Mutating an antibody Fv against a DUF4189 protein

The starting design is an antibody Fv that sits across strands and loops of a DUF4189 domain-containing protein from the Rhizobium/Agrobacterium group.

Target: MGQRLAAVLFSLGVAAFTITNAQARNAIAFSQAPEMSSGTCVGKSIRKALDCAKKQCVDGGGTAEDCLETTACFPAGWSIDIFVQQKDGPHWHEVHCGFDSKETALQASKSVCDRKRRKDLIECSVVTIYNEDGKALEPPAE

Starting design: VH: QVQLVQSGAEVKKPGASVKVSCKASGYGFTRGMMHWVRQAPGQGLEWMGYIMPRKGITKYNEKFKGKATMTSDTSASTAYMELSSLRSDDTAVYYCARNGSSSSSLYYWGQGTTVTVSS VL: DIVMTQSPSTLSASVGDRVTITCKASQSINKFLAWYQQKPGKAPKLLISDASRLLSGVPSRFSGSGSGTEFTLTISSLQPDDFATYFCQQGLRQPLTFGQGTKLEIK

Numbering runs sequentially along each chain. The heavy chain makes most of the contacts, pairing basic side chains with target E35, D81, D88, E123 and E142 and laying methionines against target F83. All structures and binding changes here are computed, not measured in a lab. The starting design is the first baseline.

The first design carries heavy-chain G100D and Y108I. G100 grazes target P34, E35 and M36, and Y108 rests on M36. Predicted binding is weaker, so the baseline stays. No reliable pose emerges, though the aspartate may be repelled by target E35.

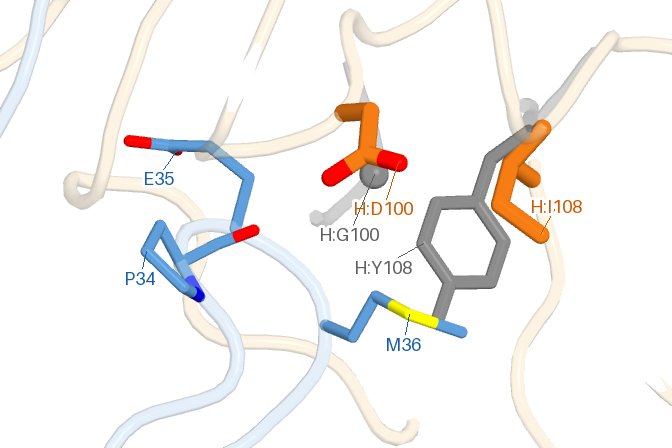
Heavy-chain G100D and Y108I overlaid on the baseline pose near target P34, E35 and M36, with old side chains gray, new ones orange and target residues blue. Throughout, dashed lines are the polar contacts of just the one model drawn; the discussion ignores those that don't recur across predictions.

Next come heavy-chain Y27M, R31K and Y108F. Y27 lies along target E35 to S38, R31 bonds with target D81, H93 and T128, and Y108 touches target M36. The design is predicted to bind worse and is dropped. Its placement is uncertain, but lysine probably cannot reproduce arginine's spread of hydrogen bonds.

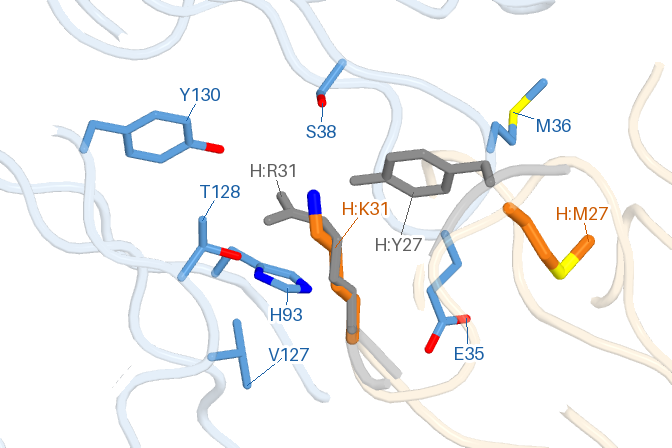
Heavy-chain R31K and Y27M near target S38, H93, T128 and Y130.

Heavy-chain S101D and S103G are combined with light-chain Q94T. S101 touches target M36 and D66, S103 meets target P90 and H91, and Q94 leans on target D88. The predicted gain is large, and this becomes the baseline. In a shifted pose, D101 hydrogen-bonds to target Q32, while the heavy-chain backbone from 100 to 103 bonds with target E35, M36 and H91. T94 has no lasting contact. Glycine's flexibility may help this loop, CDR-H3, settle, though no mutation can be credited alone.

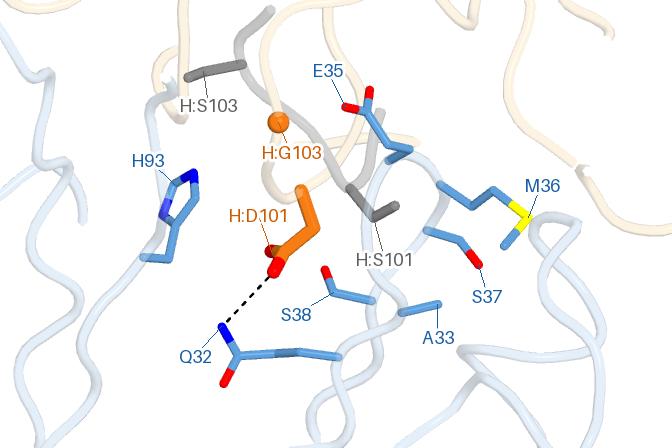
Heavy-chain S101D and S103G near target Q32, M36 and S38, with the old binder overlaid on the new pose.

Another design pairs heavy-chain M52Y with light-chain D50H and L92Q. M52 lies against target F83 and E123, D50 sits near the like-charged target E35, and L92 contacts target D88 and G89. Predicted binding is far weaker, and the baseline holds. The pose moves: Y52 trades target F83 for I122, H50 meets target P34 and E35, and Q92 loses the backbone bond to target G89. Heavy-chain R31 also loses its salt bridge to target D81, suggesting that the disturbance spreads.

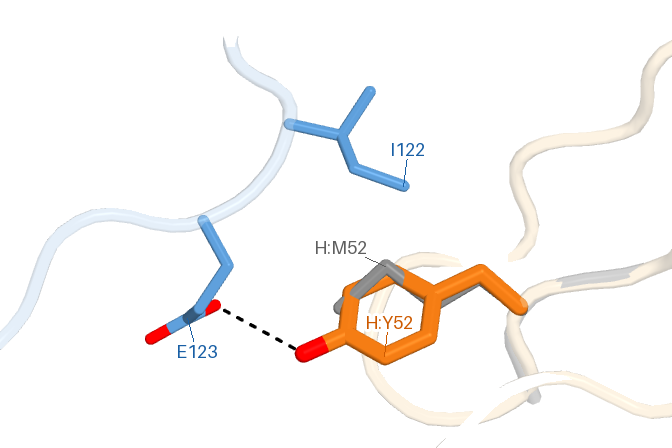
Heavy-chain M52Y beside target I122 and E123, with the old binder overlaid on the new pose.

Heavy-chain K55L and light-chain R93G replace basic residues. K55 forms salt bridges with target E123 and E142, and R93 with target D88. The pair is predicted to weaken binding and is set aside. L55 still touches target E123 and S125, while G93 hardly reaches D88, so lost charge pairing is the likely cost.

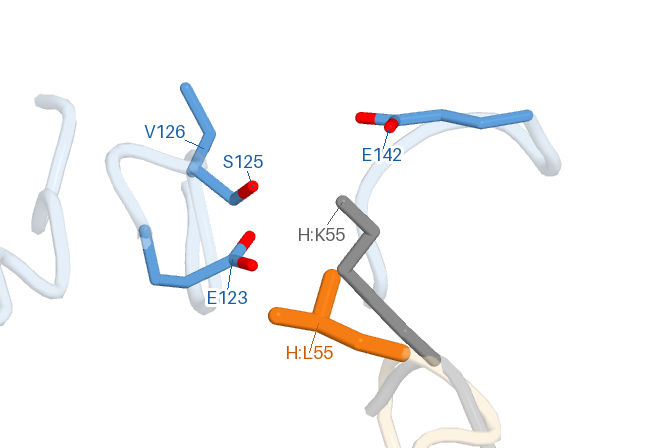
Heavy-chain K55L with target E123, S125 and E142.

Heavy-chain M52K and D101Y accompany light-chain L55H. M52 contacts target F83 and E123, D101 fits against target Q32 and S38, and L55 covers target M36. A large predicted loss leaves the baseline unchanged. There is no dependable pose, but tyrosine may be too bulky for the aspartate's place.

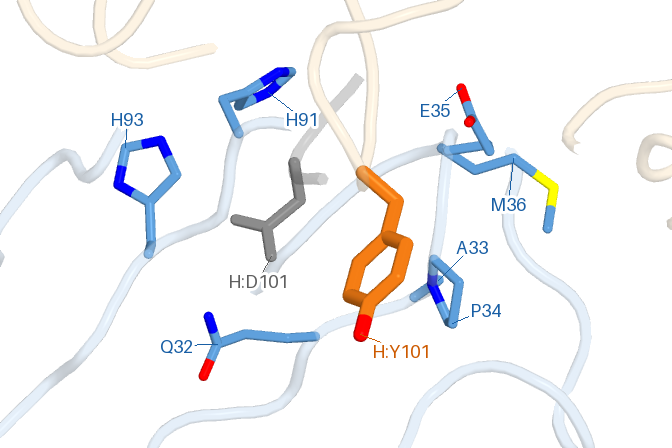
Heavy-chain D101Y overlaid on the baseline pose near target Q32, M36 and H91.

Heavy-chain M52L and D101S revisit those sites by target F83 and Q32, together with S102L, whose serine touches target W92 and bonds to the E35 backbone. This design is predicted to bind far worse and is not kept. L52 preserves methionine's contacts, S101 swaps target Q32 for the A33 and S37 backbone, and L102 meets target P34 and W92 but lacks serine's hydroxyl. Altered hydrogen bonding may matter, though the contacts hardly explain so large a change.

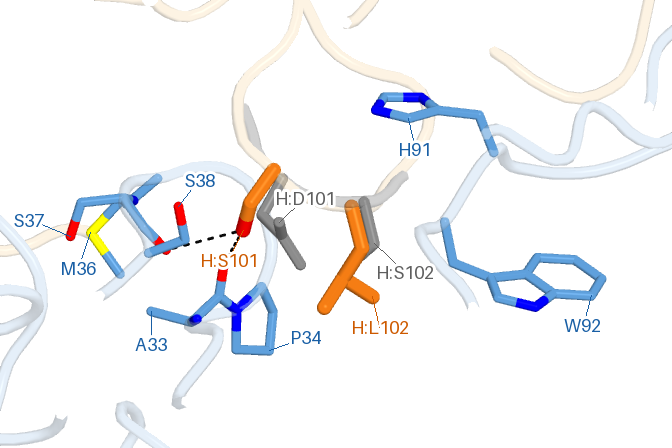
Heavy-chain D101S and S102L near target A33, P34, S37 and W92.

The following design has heavy-chain Y50L and G100I with light-chain D50Y. Heavy-chain Y50 brushes target I122, the G100 backbone bonds to target H91, and light-chain D50 neighbors target E35. Predicted binding is much weaker, so the baseline remains. The pose is unresolved; a branched side chain at 100 might distort CDR-H3.

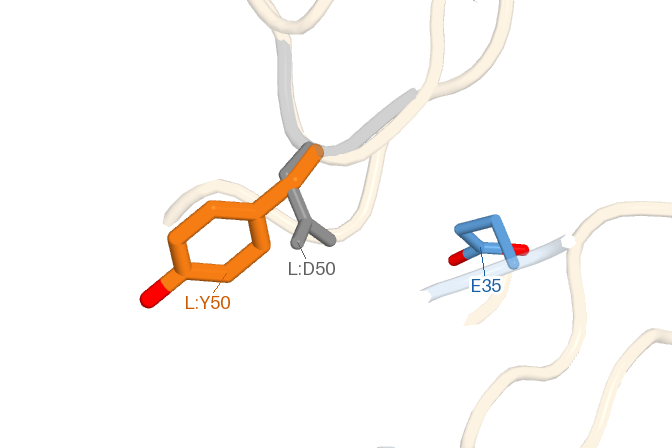
Light-chain D50Y overlaid on the baseline pose beside target E35.

Heavy-chain G32W and D101L come with light-chain G91Q. The glycines skim target F83 and G89, respectively, and D101 bonds to target Q32. The mutations bring a large predicted loss and are discarded. Without a trustworthy pose, crowding at the glycine sites and a missing polar partner for Q32 are only plausible explanations.

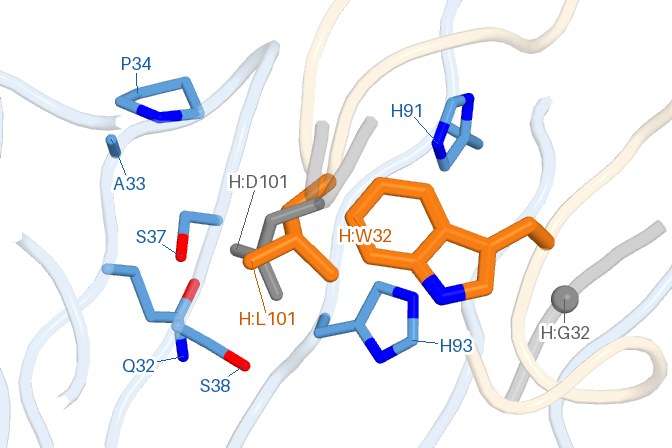
Heavy-chain D101L and G32W near target Q32, S38, H91 and H93.

Heavy-chain M52S and S102Y change the methionine on target F83 and E123 and the serine by target E35 and W92. The design is predicted to bind worse, and the baseline stands. S52 hydrogen-bonds to E123 but leaves F83, while Y102 lies against target P34 and W92. Heavy-chain K55 loses its salt bridge to E123, which may contribute, although heavy-chain R54 gains one.

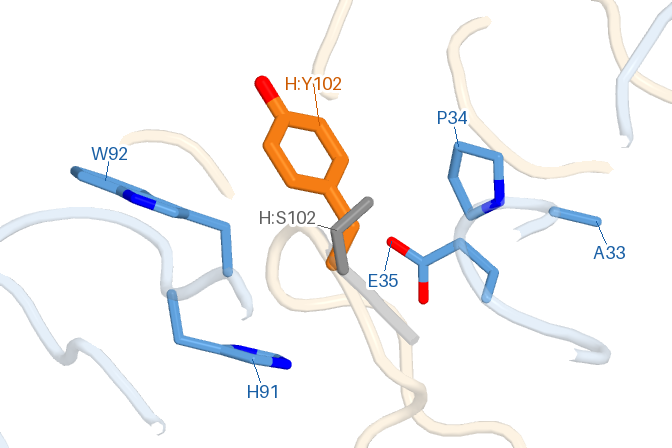
Heavy-chain S102Y among target P34, E35, H91 and W92.

Heavy-chain Y108P joins light-chain G91R. Y108 now only grazes target M36, S37 and G60, as G91 does target G89. Together they are predicted to weaken binding greatly, and neither is retained. No clear pose results; proline may strain the base of CDR-H3, or arginine may lack room.

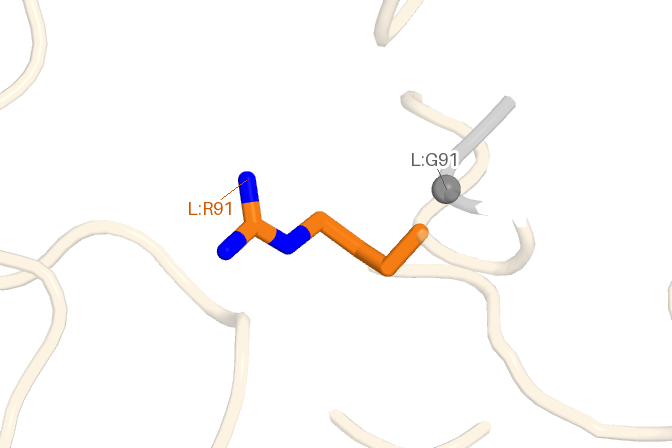
Close-up of light-chain G91R.

Heavy-chain Y50F, R54Q and G100R follow. Y50 lightly touches target I122, R54 lies on target V127 and P139, and the G100 backbone bonds to target H91. The predicted loss is large, leaving the baseline in place. As with aspartate and isoleucine at 100, the pose is uncertain, hinting that this position needs glycine.

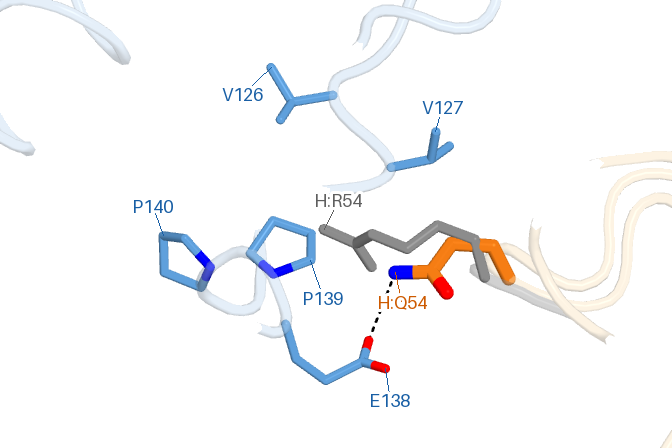
Heavy-chain R54Q near target V126, V127, P139 and P140.

Light-chain S56N and T94F alter a serine bonded to the target G61 backbone and a threonine with no steady partner. Predicted binding is stronger, and both mutations enter the baseline. N56 keeps that bond and reaches target T63, F94 settles on target Q85 and I122, and heavy-chain N99 gains a hydrogen bond to target H91. The added packing probably helps, though either mutation could be responsible.

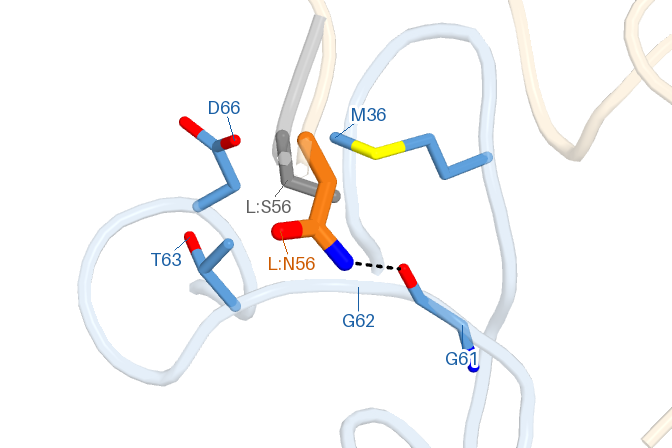
Light-chain S56N beside target G61, G62 and T63.

Heavy-chain M33V and G103N replace a methionine resting on target F83 and Q85 and a glycine whose backbone pairs with that of target H91. The design is predicted to bind far worse and is rejected. It cannot be placed reliably, but valine may fall short of F83, and asparagine may crowd H91.

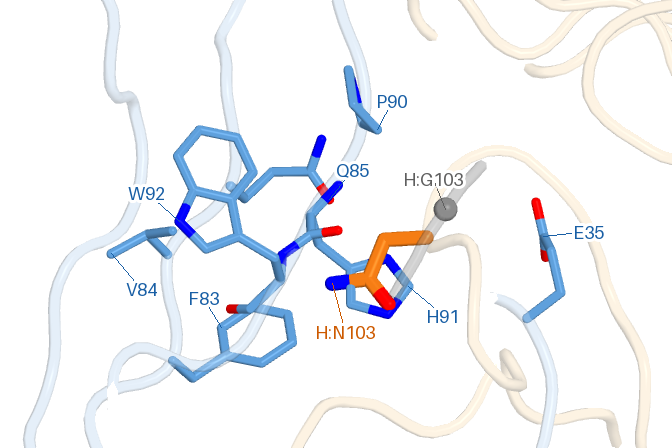
Heavy-chain G103N overlaid on the baseline pose near target F83, P90, H91 and W92.

The best design carries heavy-chain S101D and S103G with light-chain S56N and Q94F, reached through threonine. It is predicted to bind far better than the start, with a confidently modelled interface.

Final design: VH: QVQLVQSGAEVKKPGASVKVSCKASGYGFTRGMMHWVRQAPGQGLEWMGYIMPRKGITKYNEKFKGKATMTSDTSASTAYMELSSLRSDDTAVYYCARNGDSGSSLYYWGQGTTVTVSS VL: DIVMTQSPSTLSASVGDRVTITCKASQSINKFLAWYQQKPGKAPKLLISDASRLLNGVPSRFSGSGSGTEFTLTISSLQPDDFATYFCQQGLRFPLTFGQGTKLEIK

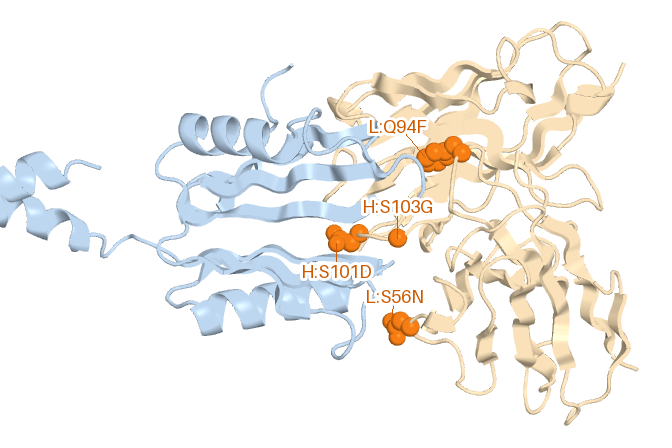
The final complex, with the target pale blue, the binder pale orange and side chains that differ from the start as orange spheres.

Because mutations come in groups, single-position preferences remain inferences. The predictions favor a CDR-H3 whose backbone can bond with target E35, M36 and H91: glycine at heavy-chain 100 and 103, aspartate at 101 facing target Q32, and serine at 102. Around it they favor basic heavy-chain R31 and K55 and light-chain R93, opposite target D81, E123 and D88. Methionines at heavy-chain 33 and 52 cover target F83, while light-chain N56 and aromatic F94 extend the packing. The predictions argue against enlarging the interface glycines, placing bulky hydrophobic residues at heavy-chain 101 or 102, or removing the positive charges that meet the target's acids.